Researcher: An arginine on a target loop meets the nanobody's framework as well as its binding loops. The target is the tRNA-binding domain of the phenylalanine--tRNA ligase beta subunit from Porphyromonas gingivalis.

Target: RGGLRGLVIGHVLTCEEHPNSDHLHITTVDVGADAPLQIVCGAPNVAAGQKVVVATVGTTLYHGEEEFAIKKSKIRGVESFGMICSEVEIGVGSSNDGTIVLPSDAPVGMPAA

Starting nanobody: EVQLVESGGGLVQPGGSLTLSCAASGFSITYAFLAWYRQAPGKKRELVAFIDPNGNTYYMDSVKGRFTISRDNAKNSVYLQMNSLRAEDTAVYYCAADSYTSSDESWGQGTLVTVSS

Co-folded model of the target and the binder:
């Protein structure tokens, strides 16, 4: 309920290990904007080349009746300008084991809903 | 307002166990990376364990197999189960959170764990 507004299709351009964590990755993600976004991601399956669902800064997510906005954040000391989403995080499934991976022809920058 | 409140510290003998709790308010831990740090007198603060939003866990080498971090998103809480405690585990333990929905890292005030005969 409430829809998936603010969620866009992104293309993971780079995916490198986080300097302060062996289990986090620093990604750059093309969302159709002038410049790619740096996003810190903990999903074990994230990799360069993937099409993903991105909640950009200002996207409102709903948890029950409460709403929460994605902000420019720091994750273990590295800035993140969004969130690469799992099924549970956007309410379309029960898997929180990894990020949603879309077909390779998914149109970057378009709404993910 | 964002708050993290630790509890469960105390005095325990070597080989004993304690469970630390951290209750969060003012934000949902669903979108957060959660950690326990500790600082012993005269030492630098060190990361003990952390857990990401997906439930993946990470531990410092000296506590692997003895400590377990967990999260309960429904109770908006994170825990540290500490087993087989040793004197070198004596420290103030702090809960910390980094969230996609918050610009700043959040810290609790700490809870003292003393492991002594």
């Amino acid at each position: 309920r409430g829809g998936l507004r603010g969620l866009v299709i992104g293309h993971v351009l780079t995916c490198e290990e986080h300097p302060n964590s062996d289990h986090l990755h620093i990604t750059t993600v093309d969302v159709g904007a002038d410049a790619p976004l740096q996003i810190v991601c903990g999903a074990p399956n994230v990799a360069a080349g993937q099409k993903v669902v991105v909640a950009t800064v200002g996207t409102t997510l709903y948890h029950g009746e409460e709403e929460f906005a994605i902000k420019k954040s720091k994750i273990r000391g590295v800035e993140s300008f969004g969130m690469i989403c799992s099924e549970v995080e956007i309410g379309v499934g029960s898997s929180n084991d990894g990020t949603i991976v879309l077909p390779s022809d998914a149109p970057v920058g378009m709404p993910a809903a | 307002e964002v708050q993290l409140v630790e509890s469960g510290g105390g005095l325990v003998q070597p080989g004993g166990s304690l469970t630390l709790s951290c209750a969060a308010s003012g934000f949902s831990i669903t979108y957060a990376f959660l950690a326990w740090y500790r600082q012993a007198p005269g030492k630098k603060r060190e990361l003990v364990a952390f857990i990401d939003p997906n439930g993946n866990t990470y531990y410092m080498d000296s506590v692997k197999g003895r400590f377990t971090i967990s999260r309960d998103n429904a109770k908006n809480s994170v825990y540290l189960q500490m087993n087989s405690l040793r004197a070198e585990d004596t420290a103030v333990y702090y809960c910390a959170a980094d969230s996609y929905t918050s610009s700043d890292e959040s810290w609790g005030q700490g809870t003292l764990v003393t492991v002594s005969s």

Modeller: That is target R76, numbering each chain sequentially rather than by antibody convention. It hydrogen-bonds to binder Y37 and D98 and lies against binder F50. Every structure and binding effect here is computed, not measured.

Researcher: What comes of changing the binder's N to H at position 54, Y to G at position 58 and S to L at position 102?

Modeller: Binder N54 rests on target N96, Y58 on target H23, and S102 grazes target residues 71–73. The mutant is a better predicted binder and becomes the working design. G58 loses its contact, but H54 spreads across target G42, A43, P44 and G98. That broader fit may help, though no change is isolated.

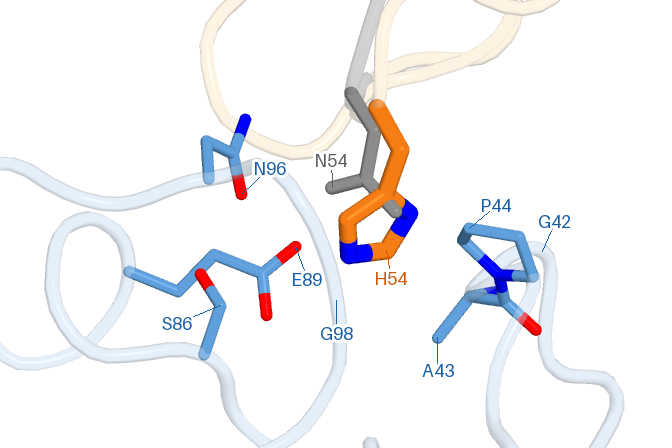
N (gray) to H (orange) at position 54, with target residues including G42, A43, P44 and G98 in blue. Throughout, dashed lines are the polar contacts of just the one model drawn; the discussion ignores those that don't recur across predictions.

Researcher: And T to S at position 57, which brushes target H23?

Modeller: It is predicted to be neutral, so the working design stays. Serine makes no lasting contact, suggesting threonine's methyl contributes little.

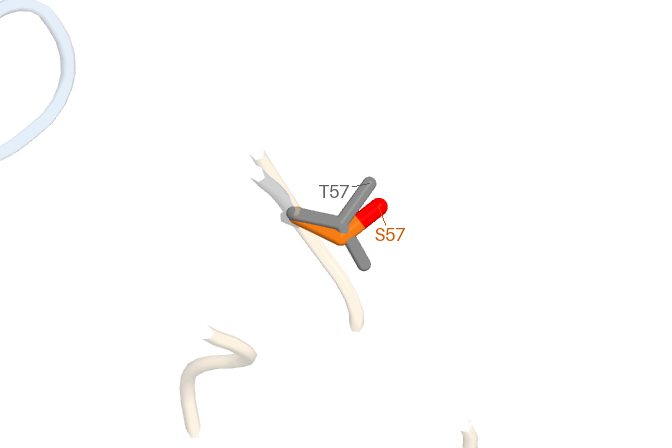
T to S at position 57, with no target residue near enough to draw.

Researcher: What about F to W at position 33, S to Q at position 99 and Y to I at position 100?

Modeller: F33 sits against target L24 and I75, and S99 skims target S73 and I75. Y100 covers target G82 and M83 and hydrogen-bonds to the backbone of V40 and K71. This mutant is far less likely to bind, by the model. It has no reliable placement, so I can only infer that losing tyrosine's ring and hydroxyl, or crowding by the larger replacements, is costly.

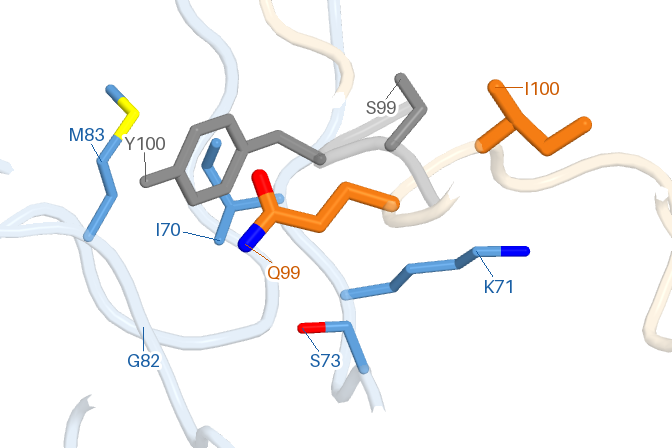
Y to I at position 100 and S to Q at position 99 near target K71, S73 and M83, with the old binder overlaid on the new pose.

Researcher: Suppose we take H to N at position 54, N to G at position 56 and L to S at position 102?

Modeller: H54 covers the target's A43 patch, and L102 grazes the target near K72. N56 touches target H23 and hydrogen-bonds to the G42 backbone. The combination is predicted to impair binding. N54 now bonds to that backbone, but G56 makes no stable contact, so reduced packing is a plausible cause.

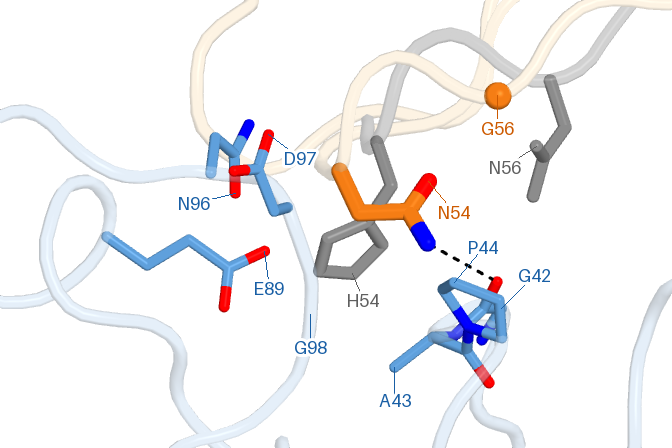
H to N at position 54 and N to G at position 56, near target G42, A43 and P44.

Researcher: T101 lies on target F68 and A69. How does T to M at position 101 fare?

Modeller: It is predicted to be harmful. Methionine keeps F68 but loses A69, while binder Y31 leaves target L61 and M83. A short, branched side chain probably fits here without displacing its neighbours.

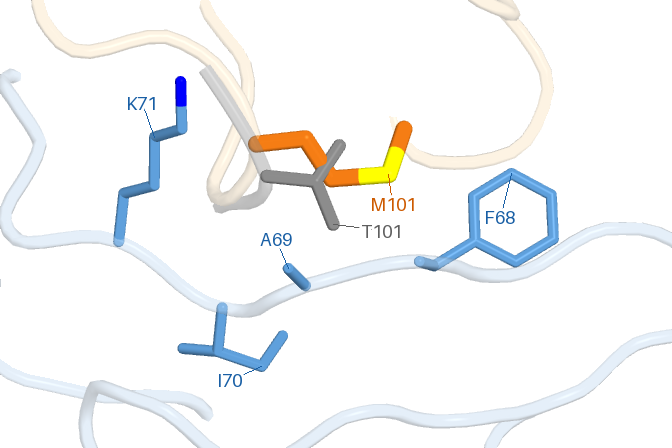
T to M at position 101, beside target F68 and A69.

Researcher: And F to N at position 33, H to N at position 54 and T to V at position 101?

Modeller: The old residues cover the target's L24–I75, A43 and F68–A69 patches respectively. The result is a poorer predicted binder. Both asparagines make only glancing contact, and valine holds F68 alone. Losing the two rings may matter most, but the changes cannot be separated.

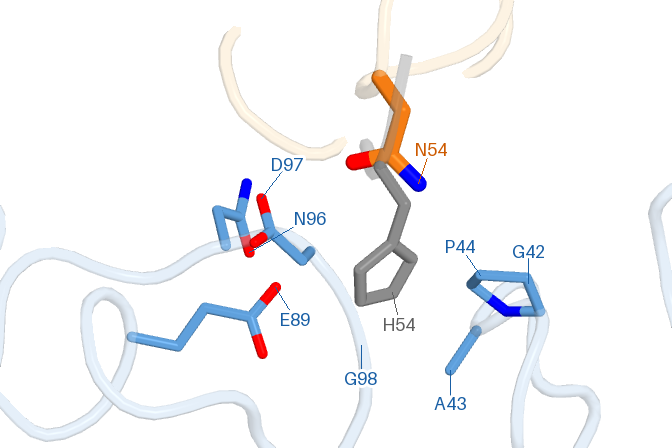
H to N at position 54, near target G42, A43 and N96.

Researcher: What of P to H at position 53, H to L at position 54 and S to E at position 103?

Modeller: The P53 backbone bonds to target N96, H54 occupies the A43 patch, and S103 skirts target residues 71–74. These changes are predicted to be deleterious. H53 adds a hydrogen bond to target E89, L54 meets target A43 and N96, and E103 stays peripheral. The contacts do not clearly explain the decline.

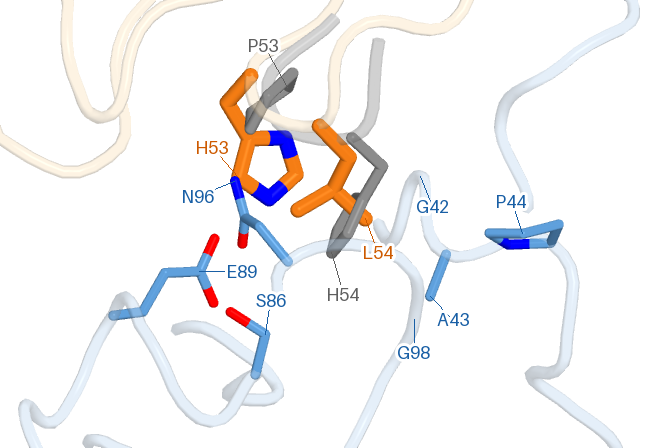
H to L at position 54 and P to H at position 53, near target A43, E89 and N96.

Researcher: Consider F to N at position 33, D to T at position 52 and N to G at position 56.

Modeller: F33 lies on target L24 and I75, D52 brushes target L24 and G42, and N56 engages target H23 and G42. The mutant is a much poorer predicted binder. All three replacements merely graze the target, and binder T101 loses target F68 and A69. Small, polar asparagine probably substitutes badly for phenylalanine on a hydrophobic surface.

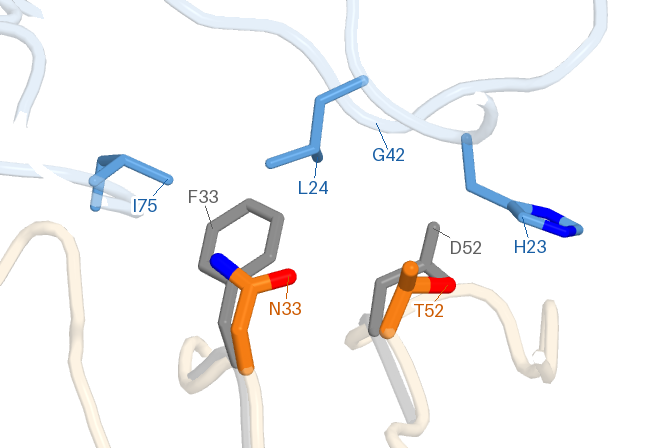
F to N at position 33 and D to T at position 52, near target H23, L24, G42 and I75.

Researcher: How about T to V at position 30, N to G at position 56 and L to G at position 102?

Modeller: T30 hydrogen-bonds to target H63, N56 holds target H23 and G42, and L102 is peripheral. By the model, this mutant is less likely to bind. Valine touches H63 but lacks the bonding hydroxyl, and G56 loses its contacts. Those losses, or glycine's added flexibility, could be responsible.

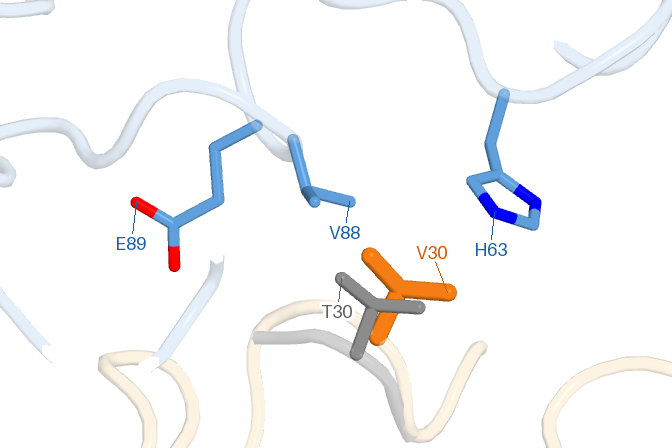
T to V at position 30, near target H63, V88 and E89.

Researcher: G58 has no lasting target contact. What does G to S at position 58 do?

Modeller: It is predicted to improve binding and joins the working design. Serine only brushes target H23, but binder Y37 and F50 regain target R76. The benefit may be indirect, through a steadier backbone.

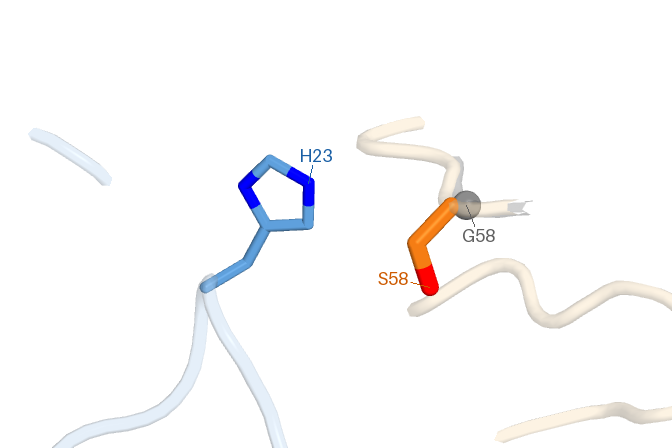
G to S at position 58, beside target H23.

Researcher: And D to T at position 52, H to L at position 54 and S to T at position 103?

Modeller: D52 and S103 touch the target lightly, while H54 now lies on target G42, A43 and G98 and hydrogen-bonds to N96. The set is predicted to be slightly beneficial and is carried forward. Both threonines remain marginal, and L54 nestles against target A43, N96 and G98. Leucine also appeared in a poorer mutant, so its value may depend on the accompanying changes.

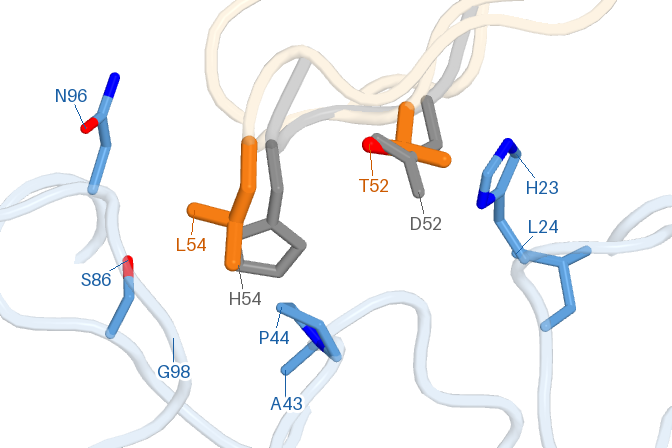
H to L at position 54 and D to T at position 52, near target H23, A43, N96 and G98.

Researcher: What happens with Y to M at position 31, L to N at position 54 and S to Y at position 99?

Modeller: Y31 spans target L61, F68, M83 and E89, L54 covers the A43 patch, and S99 skims target S73 and I75. This is predicted to be severely harmful, with no trustworthy bound arrangement. Lost packing or crowding could explain it. Both mutants enlarging position 99 fare very badly, though neither isolates it.

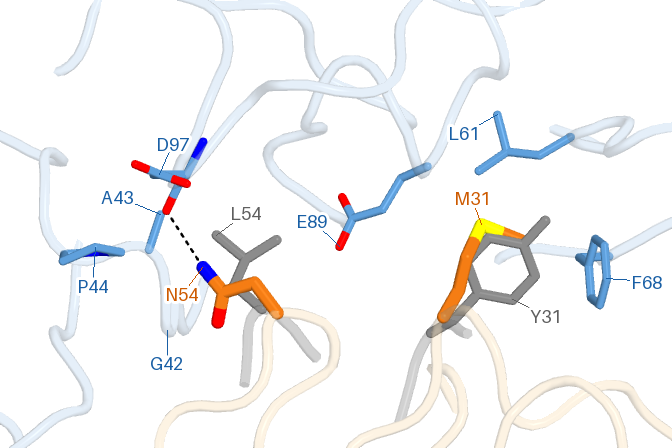
Y to M at position 31 and L to N at position 54, near target A43, L61, F68 and E89.

Researcher: Then P to N at position 53, T to A at position 57 and T to V at position 101?

Modeller: P53 grazes target E89, the T57 backbone bonds to target H23, and T101 rests on target F68 and A69. Together the changes are predicted to be helpful, and all enter the working design. N53 hydrogen-bonds to E89, while A57 and V101 preserve the earlier contacts. An amide donor suits that carboxylate, but histidine bonded there in a poorer mutant, so the bond alone seems insufficient.

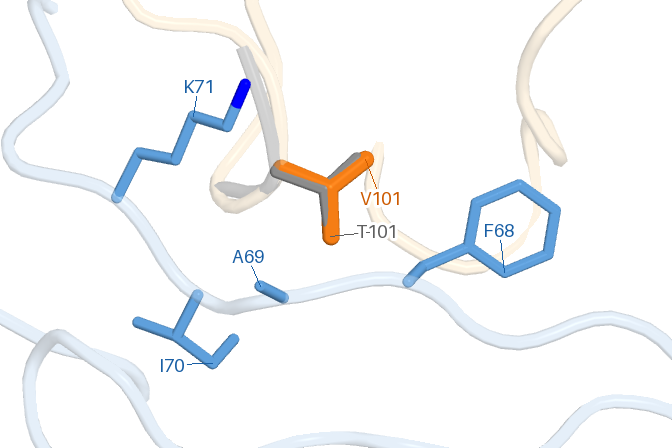
T to V at position 101, beside target F68 and A69.

Researcher: What about N to H at position 53, N to G at position 56 and A to T at position 57?

Modeller: N53 bonds to target E89, while N56 and the A57 backbone engage target H23. The mutant is predicted to impair binding greatly. T57 keeps the backbone bond, but H53 loses E89 and G56 scarcely reaches H23. Weakening both holds probably loosens this loop.

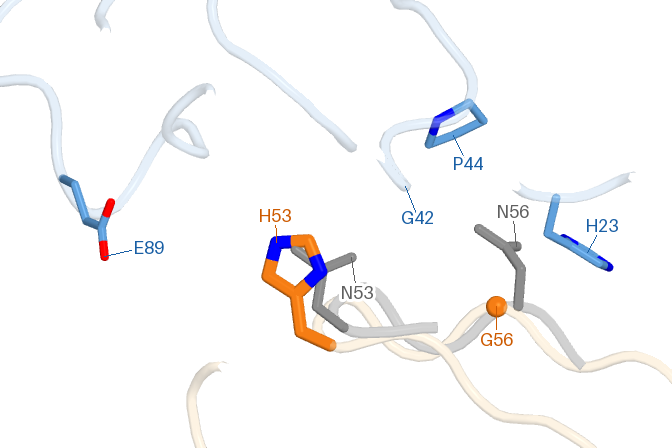
N to H at position 53 and N to G at position 56, near target H23, G42 and E89.

Researcher: And G to F at position 26, Y to V at position 31 and L to Q at position 54?

Modeller: G26 brushes target F68, Y31 covers target L61, M83 and E89, and L54 meets target A43, N96 and G98. This is a poorer predicted binder. F26 finds no stable partner, and Q54 keeps leucine's contacts while bonding to the G98 backbone. V31 loses L61, suggesting valine is too short.

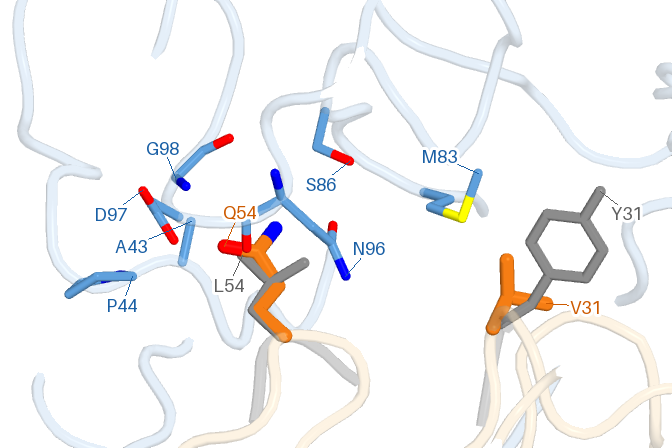
L to Q at position 54 and Y to V at position 31, near target A43, M83, N96 and G98.

Researcher: Which design comes out best?

Modeller: The working design carrying T52, N53, L54, A57, S58, V101, L102 and T103 is a far better predicted binder than the start, with a confidently modelled interface.

Final nanobody: EVQLVESGGGLVQPGGSLTLSCAASGFSITYAFLAWYRQAPGKKRELVAFITNLGNASYMDSVKGRFTISRDNAKNSVYLQMNSLRAEDTAVYYCAADSYVLTDESWGQGTLVTVSS

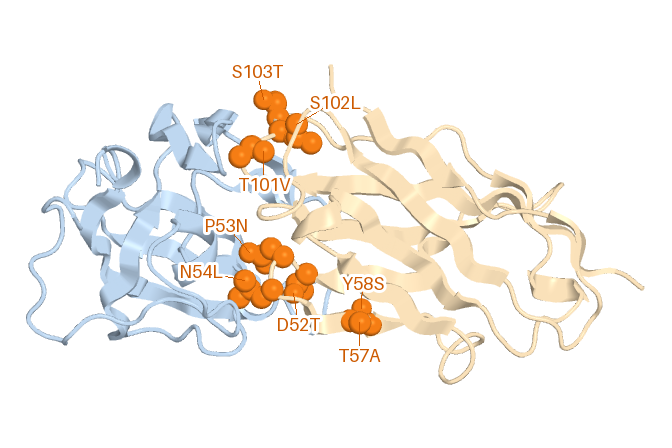
The final complex, with the target pale blue, the binder pale orange and side chains that differ from the start as orange spheres.

Researcher: What does this target want from a binder?

Modeller: The predictions favor aromatic rings on its hydrophobic patches: binder Y31 on target L61 and M83, F33 on target L24 and I75, and Y100 on target G82 and M83. They favor asparagine at 53 facing target E89, leucine or histidine at 54 over target A43, asparagine at 56 against target H23, and short, branched threonine or valine at 101. Serine is preferred to glycine at 58, with binder Y37, F50 and D98 gathered around target R76.

They disfavor methionine at 101. Less certainly, because these changes come in combinations, they also disfavor glycine at 56, histidine at 53, bulk at 99 and replacing those aromatic residues.